User: The target is the Kluyveromyces ribonucleases P/MRP protein subunit POP8, or possibly one domain of it.

Target sequence: MGKRFHEWYYFKVHATSQDLEKDEETKLDKITWLQIINSALKRSHGVFGEAIEYDILHNDGLDSIIKVNYIDRQVFSTAMTSYISSDELVGVPLVFMIEQQQGKLSDITVPDEDLLWFKKLVEFEEKEIVD

Starting minibinder: QSIEEELKQILLEIMKQALKIRKAAGKPGSPEYYLATAIYRYSLDNLIALANEDGDESIEEYLDELNDDDDDQ

Modelled complex:
């Protein structure tokens, strides 16, 4: 009875302009991901969307790993998959796909070249949850 | 000095206090938890807008410091 309840949910989100050449030229930094997610939540859910906690655990290029509270998982998913970004942010409109969603971060799959940092990220996240 | 710098510092302090209140509320889904998150988010959006107007690239550093500080106090 002394264990904490796990309340997090994890998404691997992929952005695309639907044009492979433009996608290869496009990299989204953390601040751009914040602007995108904040806008998606607000557009989809209004003022309530601004109340949805999330954390960007990792971002590289057009991919990100995002943590939300389990109770807000559907609100987040709907916001991201229904959103089209303004071309003013990166010069081209982007759409977003949820490639994976998991109740445990360790269940997200990453390419082999990412395994070392990903294992460290999982170890850090699981340590935060246990205590 | 400048008004913009003062506003950035006020927004950062509001964000810090919102994170402390959210942590104290403790339970996701409670009204206090959602309200604290919304206050944080509104302040963050304005901070990003101010930084973008100025070409200020230090905002990630500010955000990293907020995450570190909420464990110390």
């Amino acid at each position: 009875m002394g264990k904490r309840f796990h309340e997090w949910y994890y998404f691997k989100v992929h952005a695309t302009s639907q044009d492979l050449e433009k996608d290869e030229e496009t990299k989204l930094d953390k601040i751009t991901w914040l602007q995108i997610i904040n806008s998606a939540l607000k557009r989809s859910h209004g003022v309530f969307g601004e109340a949805i906690e999330y954390d960007i655990l990792h971002n590289d290029g057009l991919d990100s790993i995002i943590k939300v509270n389990y109770i807000d998982r559907q609100v987040f998913s709907t916001a991201m998959t229904s959103y089209i970004s303004s071309d003013e942010l990166v010069g081209v409109p982007l759409v977003f796909m949820i490639e994976q969603q998991q109740g445990k971060l360790s269940d997200i799959t990453v390419p082999d070249e990412d395994l070392l940092w990903f294992k460290k990220l999982v170890e850090f996240e699981e340590k935060e949850i246990v205590d | 000095q400048s008004i913009e710098e003062e506003l950035k510092q006020i927004l950062l302090e509001i964000m810090k206090q919102a994170l402390k209140i959210r942590k104290a509320a403790g339970k996701p889904g409670s009204p206090e938890y959602y309200l604290a998150t919304a206050i944080y988010r509104y302040s963050l959006d304005n901070l990003i807008a101010l930084a973008n107007e100025d070409g200020d690239e230090s905002i990630e550093e500010y955000l990293d410091e907020l995450n570190d500080d909420d464990d110390d106090q």

Advisor: All structures here are computed, and every effect on binding is inferred from them rather than measured.

User: The first step changes the binder from P to L at position 28, A to F at 38 and L to M at 44. What happens?

Advisor: Binder P28, in a loop, rests against target N69. In the binder's second helix, A38 meets target A51 and L44 grazes target N38. Together the mutations are expected to reduce affinity sharply, so the starting design remains the baseline. The variant cannot be placed reliably. Phenylalanine may be too bulky, or the loop may need proline's rigidity.

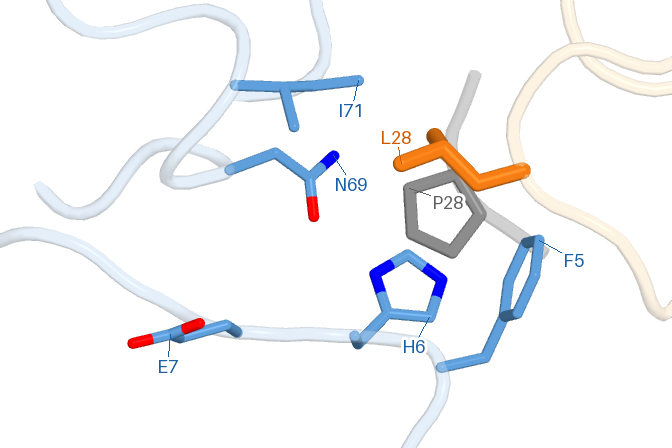
P to L at binder position 28, with the old side chain gray, the new one orange and target residues, including H6 and N69, blue. These views use one predicted model apiece and draw its polar contacts as dashes; the discussion ignores those that don't recur across predictions.

User: What about Y to R at position 42 and D to E at 45?

Advisor: Both lie in the second helix. Binder Y42 has no lasting contact, while D45 hydrogen-bonds to target N38 near the like charge of target E50. This pair is expected to enhance affinity and joins the baseline. Binder R42 forms a salt bridge with target E50, whereas E45 lacks the old hydrogen bond and stays near that acid. The added positive charge is therefore the likelier contributor.

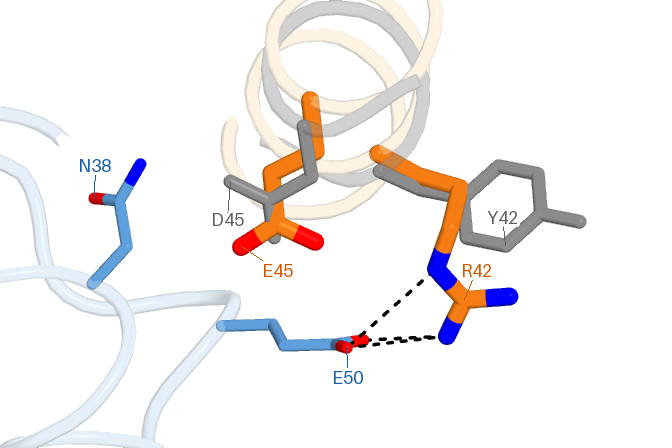
Y to R at position 42 and D to E at 45, with target N38 and E50.

User: And Y to H at position 33 with L to Q at 63?

Advisor: Binder Y33, in the second helix, touches target H6 and hydrogen-bonds to target E53. Binder L63, in the third, brushes target I31 and L34. A large reduction in affinity is expected, and the baseline stands. No dependable complex emerges. Histidine may fall short of target E53, or glutamine may disturb hydrophobic packing.

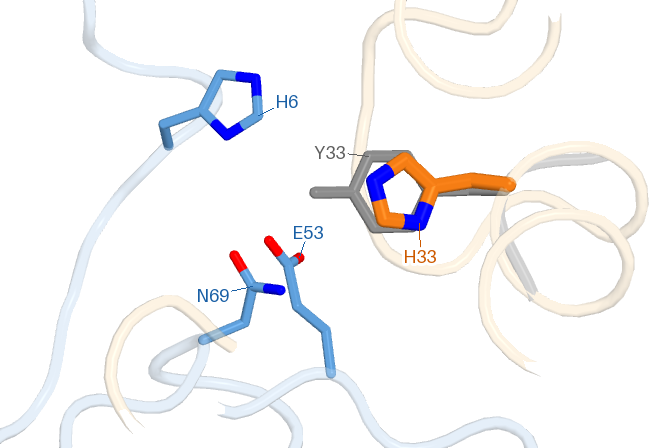
Y to H at position 33, overlaid on the baseline pose beside target H6, E53 and N69.

User: Next is Y to V at position 34 and E to R at 60.

Advisor: Binder Y34 lies against target F48 and A51 and hydrogen-bonds to target D72; binder E60, in the third helix, contacts target I31. The step is expected to reduce affinity greatly and is dropped. The binder's placement becomes uncertain, perhaps because valine cannot span tyrosine's contacts, though the charge reversal may also matter.

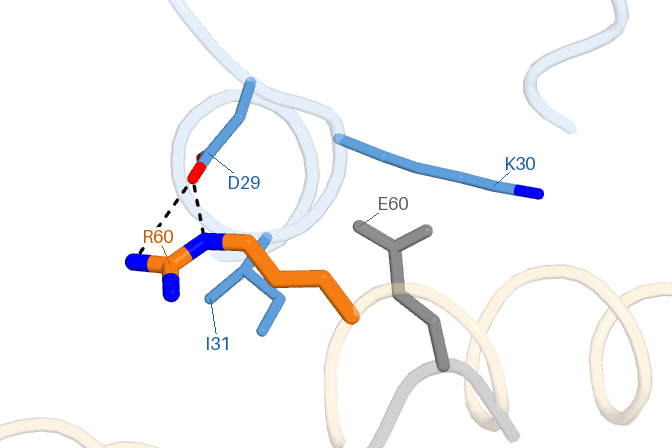
E to R at position 60, with target D29, K30 and I31.

User: How about L to Q at position 44, N to L at 52 and N to K at 67?

Advisor: Binder L44 and N52 only skim target N38 and Q35, respectively, and binder N67 has no regular partner. Enhanced affinity is expected, so all three carry forward. Binder Q44 now hydrogen-bonds to target N38 and meets target L34, while binder L52 and K67 make only light contact. Binder E45 also settles against target N38, and I48 against target L34. Glutamine's amide plausibly helps by offering a bond that leucine cannot, although its effect is not isolated.

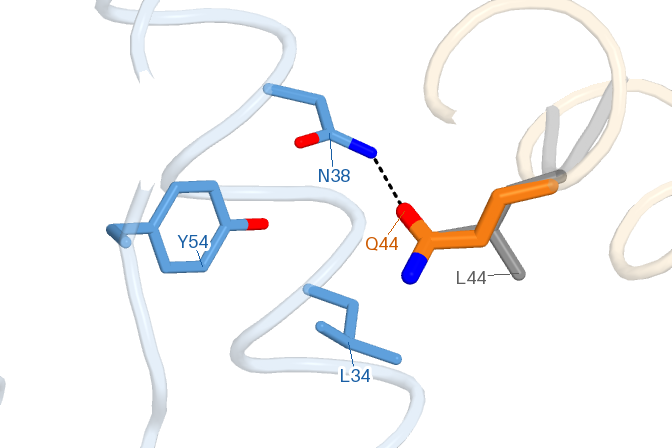
L to Q at position 44, with target L34, N38 and Y54.

User: What follows from R to Q at position 22, E to D at 45 and L to V at 52?

Advisor: Binder R22, in the first helix, forms a salt bridge with target E53. Binder E45 touches target N38 and pairs with target K42, and L52 grazes target Q35. These mutations are expected to reduce affinity substantially and are not kept. Binder Q22 hardly reaches target E53, D45 trades its salt bridge for a hydrogen bond to target N38, and V52 stays peripheral. Lost charge pairing is a likely cause.

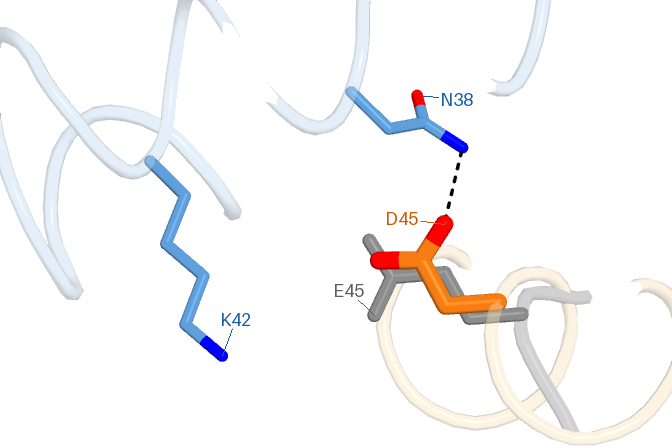
E to D at position 45, with target N38 and K42.

User: And R to H at position 22 with Y to L at 34?

Advisor: Binder R22 pairs with target E53, and Y34 spans target F48, A51 and D72. The expectation is much reduced affinity, leaving the baseline unchanged. There is no trustworthy arrangement to inspect, but both shorter replacements probably give up bonds to the target's acids.

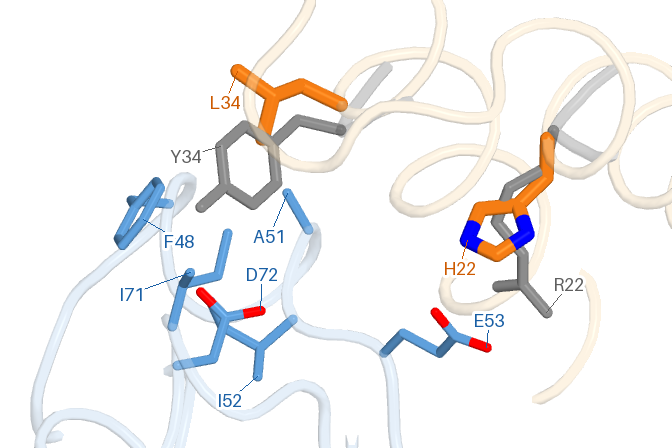
R to H at position 22 and Y to L at 34, overlaid on the baseline pose near target F48, E53 and D72.

User: Now Q to D at position 44, I to T at 59 and L to F at 63?

Advisor: Binder Q44 engages target L34 and N38, I59 leans on target I31, and L63 skims target I31 and L34. This combination is expected to reduce affinity steeply and is set aside. Binder T59 keeps its contact and F63 covers target K30, I31 and L34, but binder D44 disengages and R41 loses a hydrogen bond to target N38. Those losses may outweigh the added packing.

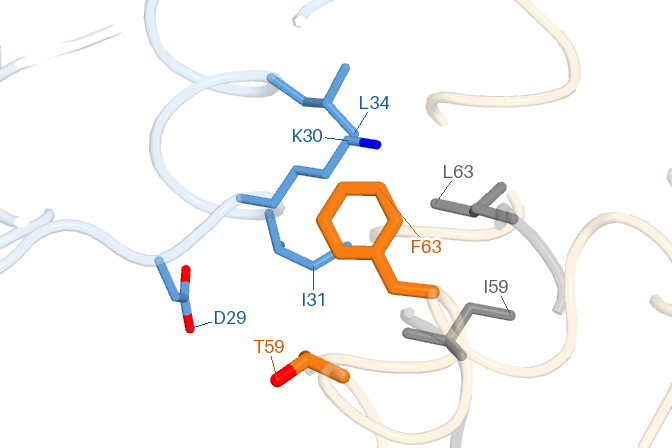
I to T at position 59 and L to F at 63 near target K30, I31 and L34, with the old binder overlaid on the new pose.

User: What about T to S at position 37 and E to D at 60?

Advisor: Binder T37 sits against target A51, I52 and E53, and binder E60 against target K30 and I31. Shortening both is expected to reduce affinity, so neither is retained. Binder S37 keeps only target A51, and D60 scarcely reaches target I31, suggesting a looser fit at both sites.

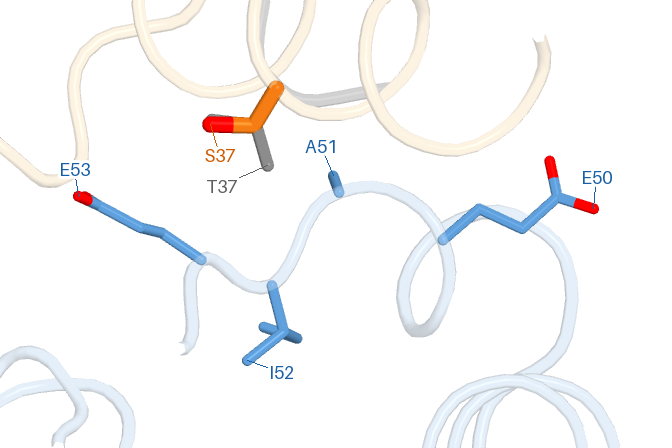
T to S at position 37, with target A51, I52 and E53.

User: Then R to K at position 22, R to E at 41 and L to G at 63?

Advisor: Binder R41, midway along the second helix, hydrogen-bonds to target N38 and the target's I52 backbone while lying against target E50 and Y54. Binder R22 pairs with target E53, and L63 brushes target I31 and L34. Severely reduced affinity is expected, and the baseline holds. No clear binding mode appears. Glutamate cannot donate arginine's hydrogen bonds and may repel target E50, while glycine could weaken the third helix.

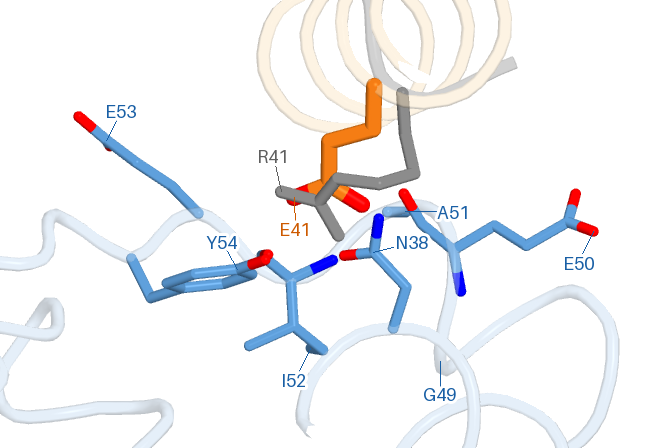
R to E at position 41, overlaid on the baseline pose among target N38, E50, I52 and Y54.

User: How do R to K at position 22, Y to R at 34 and Q to T at 44 fare?

Advisor: Binder R22 bonds to target E53, Y34 to target D72 and Q44 to target N38. The set is expected to reduce affinity and is not adopted. Binder K22 preserves the salt bridge. Binder R34 keeps tyrosine's packing, pairs with target D72 and hydrogen-bonds to the target's A51 backbone. Binder T44, however, loses steady contact, making it the likeliest liability.

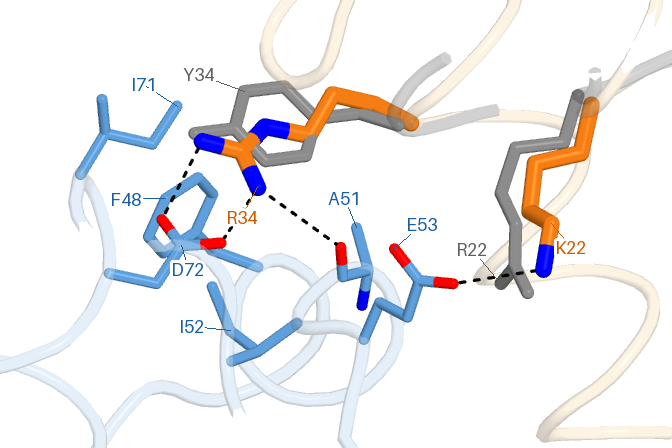
R to K at position 22 and Y to R at 34, with target F48, A51, E53 and D72.

User: And R to A at position 41 with K to Y at 67?

Advisor: Binder R41 links target N38, E50, I52 and Y54, whereas binder K67 just reaches target D55. A major reduction in affinity is expected, so both mutations are discarded. The complex is too uncertain to read, but alanine would remove arginine's hydrogen bonds and most of its packing, which could explain the result.

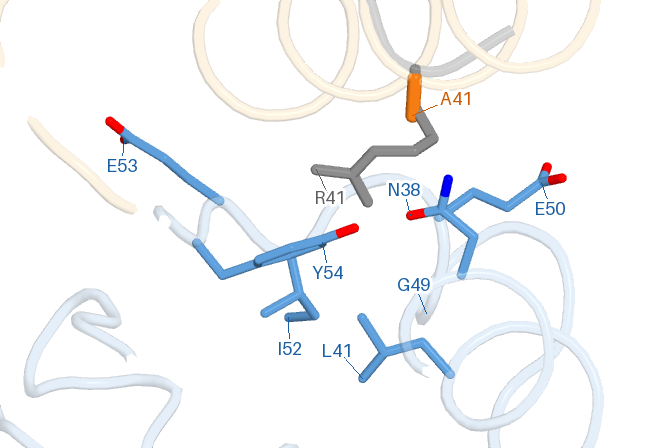
R to A at position 41, with target N38, E50, I52 and Y54.

User: Next come Y to N at position 33, E to Q at 60 and D to G at 71.

Advisor: Binder Y33 hydrogen-bonds to target E53, E60 meets target K30 and I31, and binder D71 lies near the similarly charged target E128. The step is expected to reduce affinity strongly, and the baseline stays. The binder shifts, with its N33 and Q60 making only glancing contacts and G71 no steady ones. Any relief from repulsion apparently fails to offset the lost contacts.

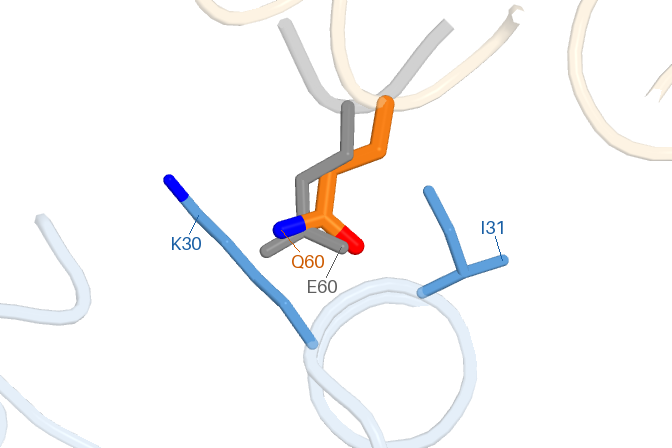
E to Q at position 60, with target K30 and I31.

User: What of R to M at position 22, R to K at 41 and L to N at 63?

Advisor: Binder R22 pairs with target E53, R41 bonds to target N38 and I52, and binder L63 grazes target I31 and L34. Greatly reduced affinity is expected, so nothing carries forward. The prediction settles on no reliable placement. Methionine lacks the charge for a salt bridge, and lysine may not reproduce arginine's branched hydrogen bonding.

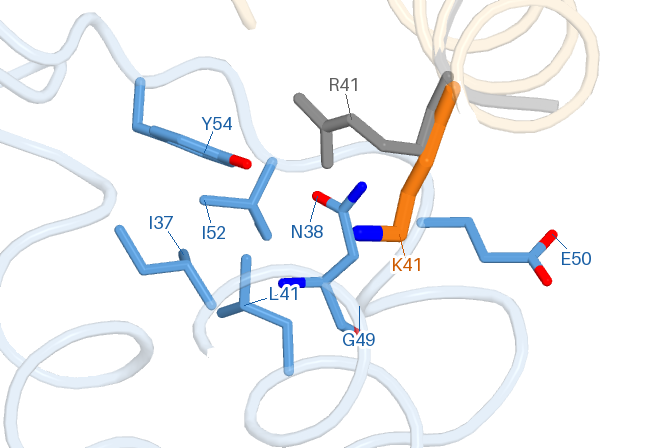
R to K at position 41, overlaid on the baseline pose near target N38, E50, I52 and Y54.

User: How about Y to R at position 34, A to I at 38 and L to V at 66?

Advisor: Binder Y34 contacts target F48, A51 and D72, binder A38 touches target A51, and L66 has no consistent target partner. This trio is expected to enhance affinity and becomes part of the baseline. Binder R34 again keeps the packing while adding a salt bridge to target D72 and a backbone hydrogen bond to target A51. Binder I38 extends to target E50, and V66 remains uninvolved. Charge pairing and fuller packing probably help, with binder R22 and Q44 intact this time.

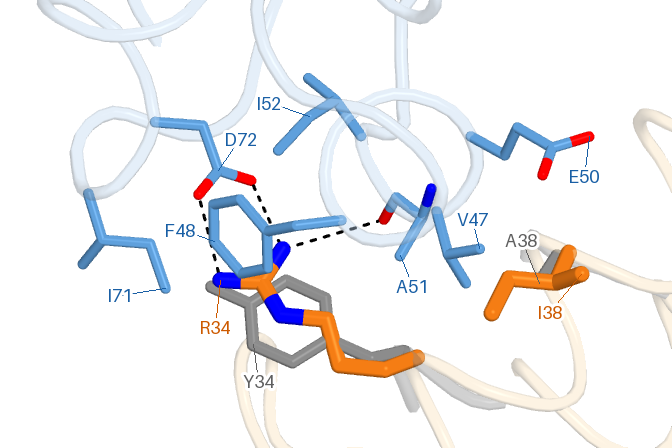
Y to R at position 34 and A to I at 38, with target F48, E50, A51 and D72.

User: Then R to A at position 22, T to H at 37 and I to D at 38?

Advisor: Binder R22 pairs with target E53, T37 meets target A51 and E53, and binder I38 covers target E50 and A51. The mutations are expected to reduce affinity drastically and are dropped. No credible complex results. Alanine forfeits the salt bridge, histidine may crowd the interface, and aspartate may repel target E50.

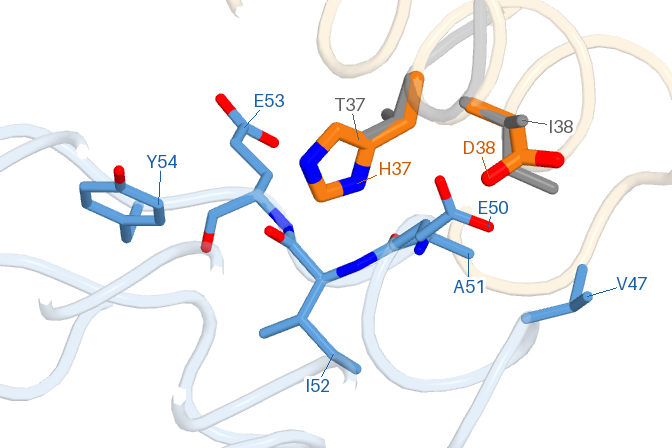
T to H at position 37 and I to D at 38, overlaid on the baseline pose beside target E50, A51 and E53.

User: And Q to N at position 44 with E to Y at 45?

Advisor: Binder Q44 touches target L34 and hydrogen-bonds to target N38, which binder E45 also contacts. Reduced affinity is expected, so the baseline remains. Binder N44 keeps the hydrogen bond but misses target L34, and Y45 finds no stable partner. Glutamine's extra reach may matter, though either loss could contribute.

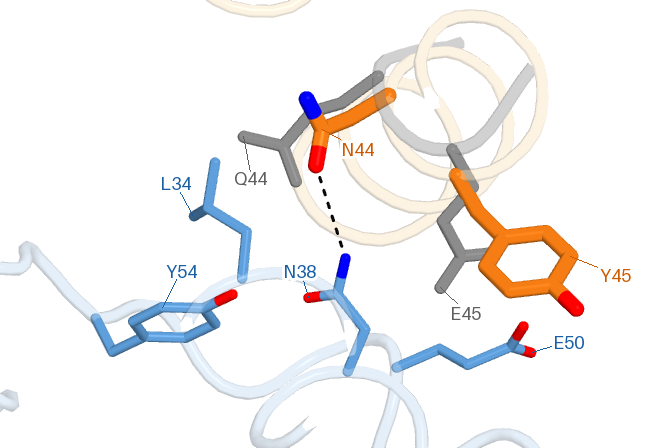
Q to N at position 44 and E to Y at 45, with target L34, N38 and E50.

User: What about T to I at position 37, I to L at 38 and I to L at 59?

Advisor: Binder T37 and I38 lie across target E50, A51 and E53, and binder I59 meets target I31. Affinity is expected to stay about the same, and the baseline is kept. All three replacements preserve their contacts. Binder L38 adds target V47, while R42 loses packing against target E50, so the differences may cancel.

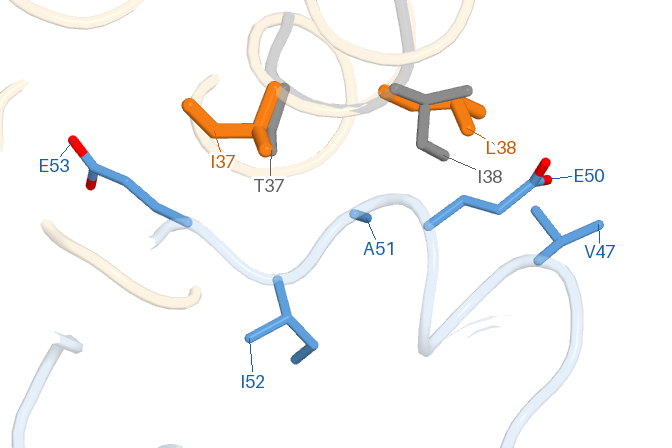
T to I at position 37 and I to L at 38, with target V47, E50, A51 and E53.

User: Which design comes out best, and what does this target want?

Advisor: The best design carries R34, I38, R42, Q44, E45, L52, V66 and K67. Together these are expected to enhance affinity greatly over the start, and the interface is predicted with confidence.

Final sequence: QSIEEELKQILLEIMKQALKIRKAAGKPGSPEYRLATIIYRRSQENLIALALEDGDESIEEYLDEVKDDDDDQ

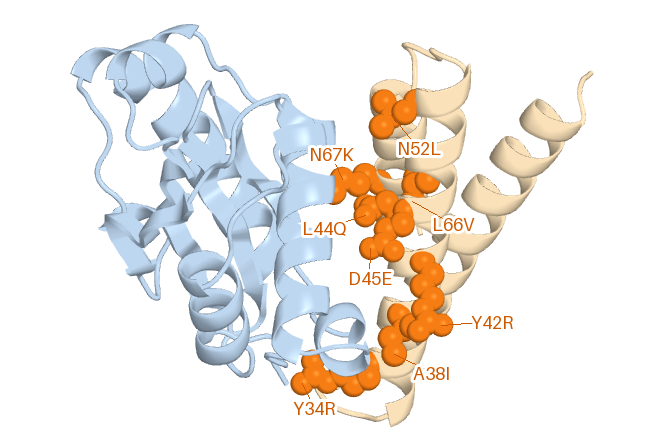
The final complex, with the target pale blue, the binder pale orange and side chains that differ from the start as orange spheres.

The predictions favor positive binder side chains facing the target's acids: R22 at target E53, R34 at target D72, R42 at target E50 and K67 at target D55. They also favor long hydrogen-bonding side chains on the binder's second helix, with Y33 reaching target E53, R41 linking target N38 to the target's I52 backbone, and Q44 spanning target L34 and N38. For packing, the binder does comparably with threonine or isoleucine at 37 and isoleucine or leucine at 38 and 59.

Because the mutations come in groups, individual preferences remain inferences. Within that limit, the predictions favor keeping binder R22 and R41, and avoiding shorter side chains at 33, 37 and 44, valine or leucine at 34, and acids at 38 or 41 beside target E50.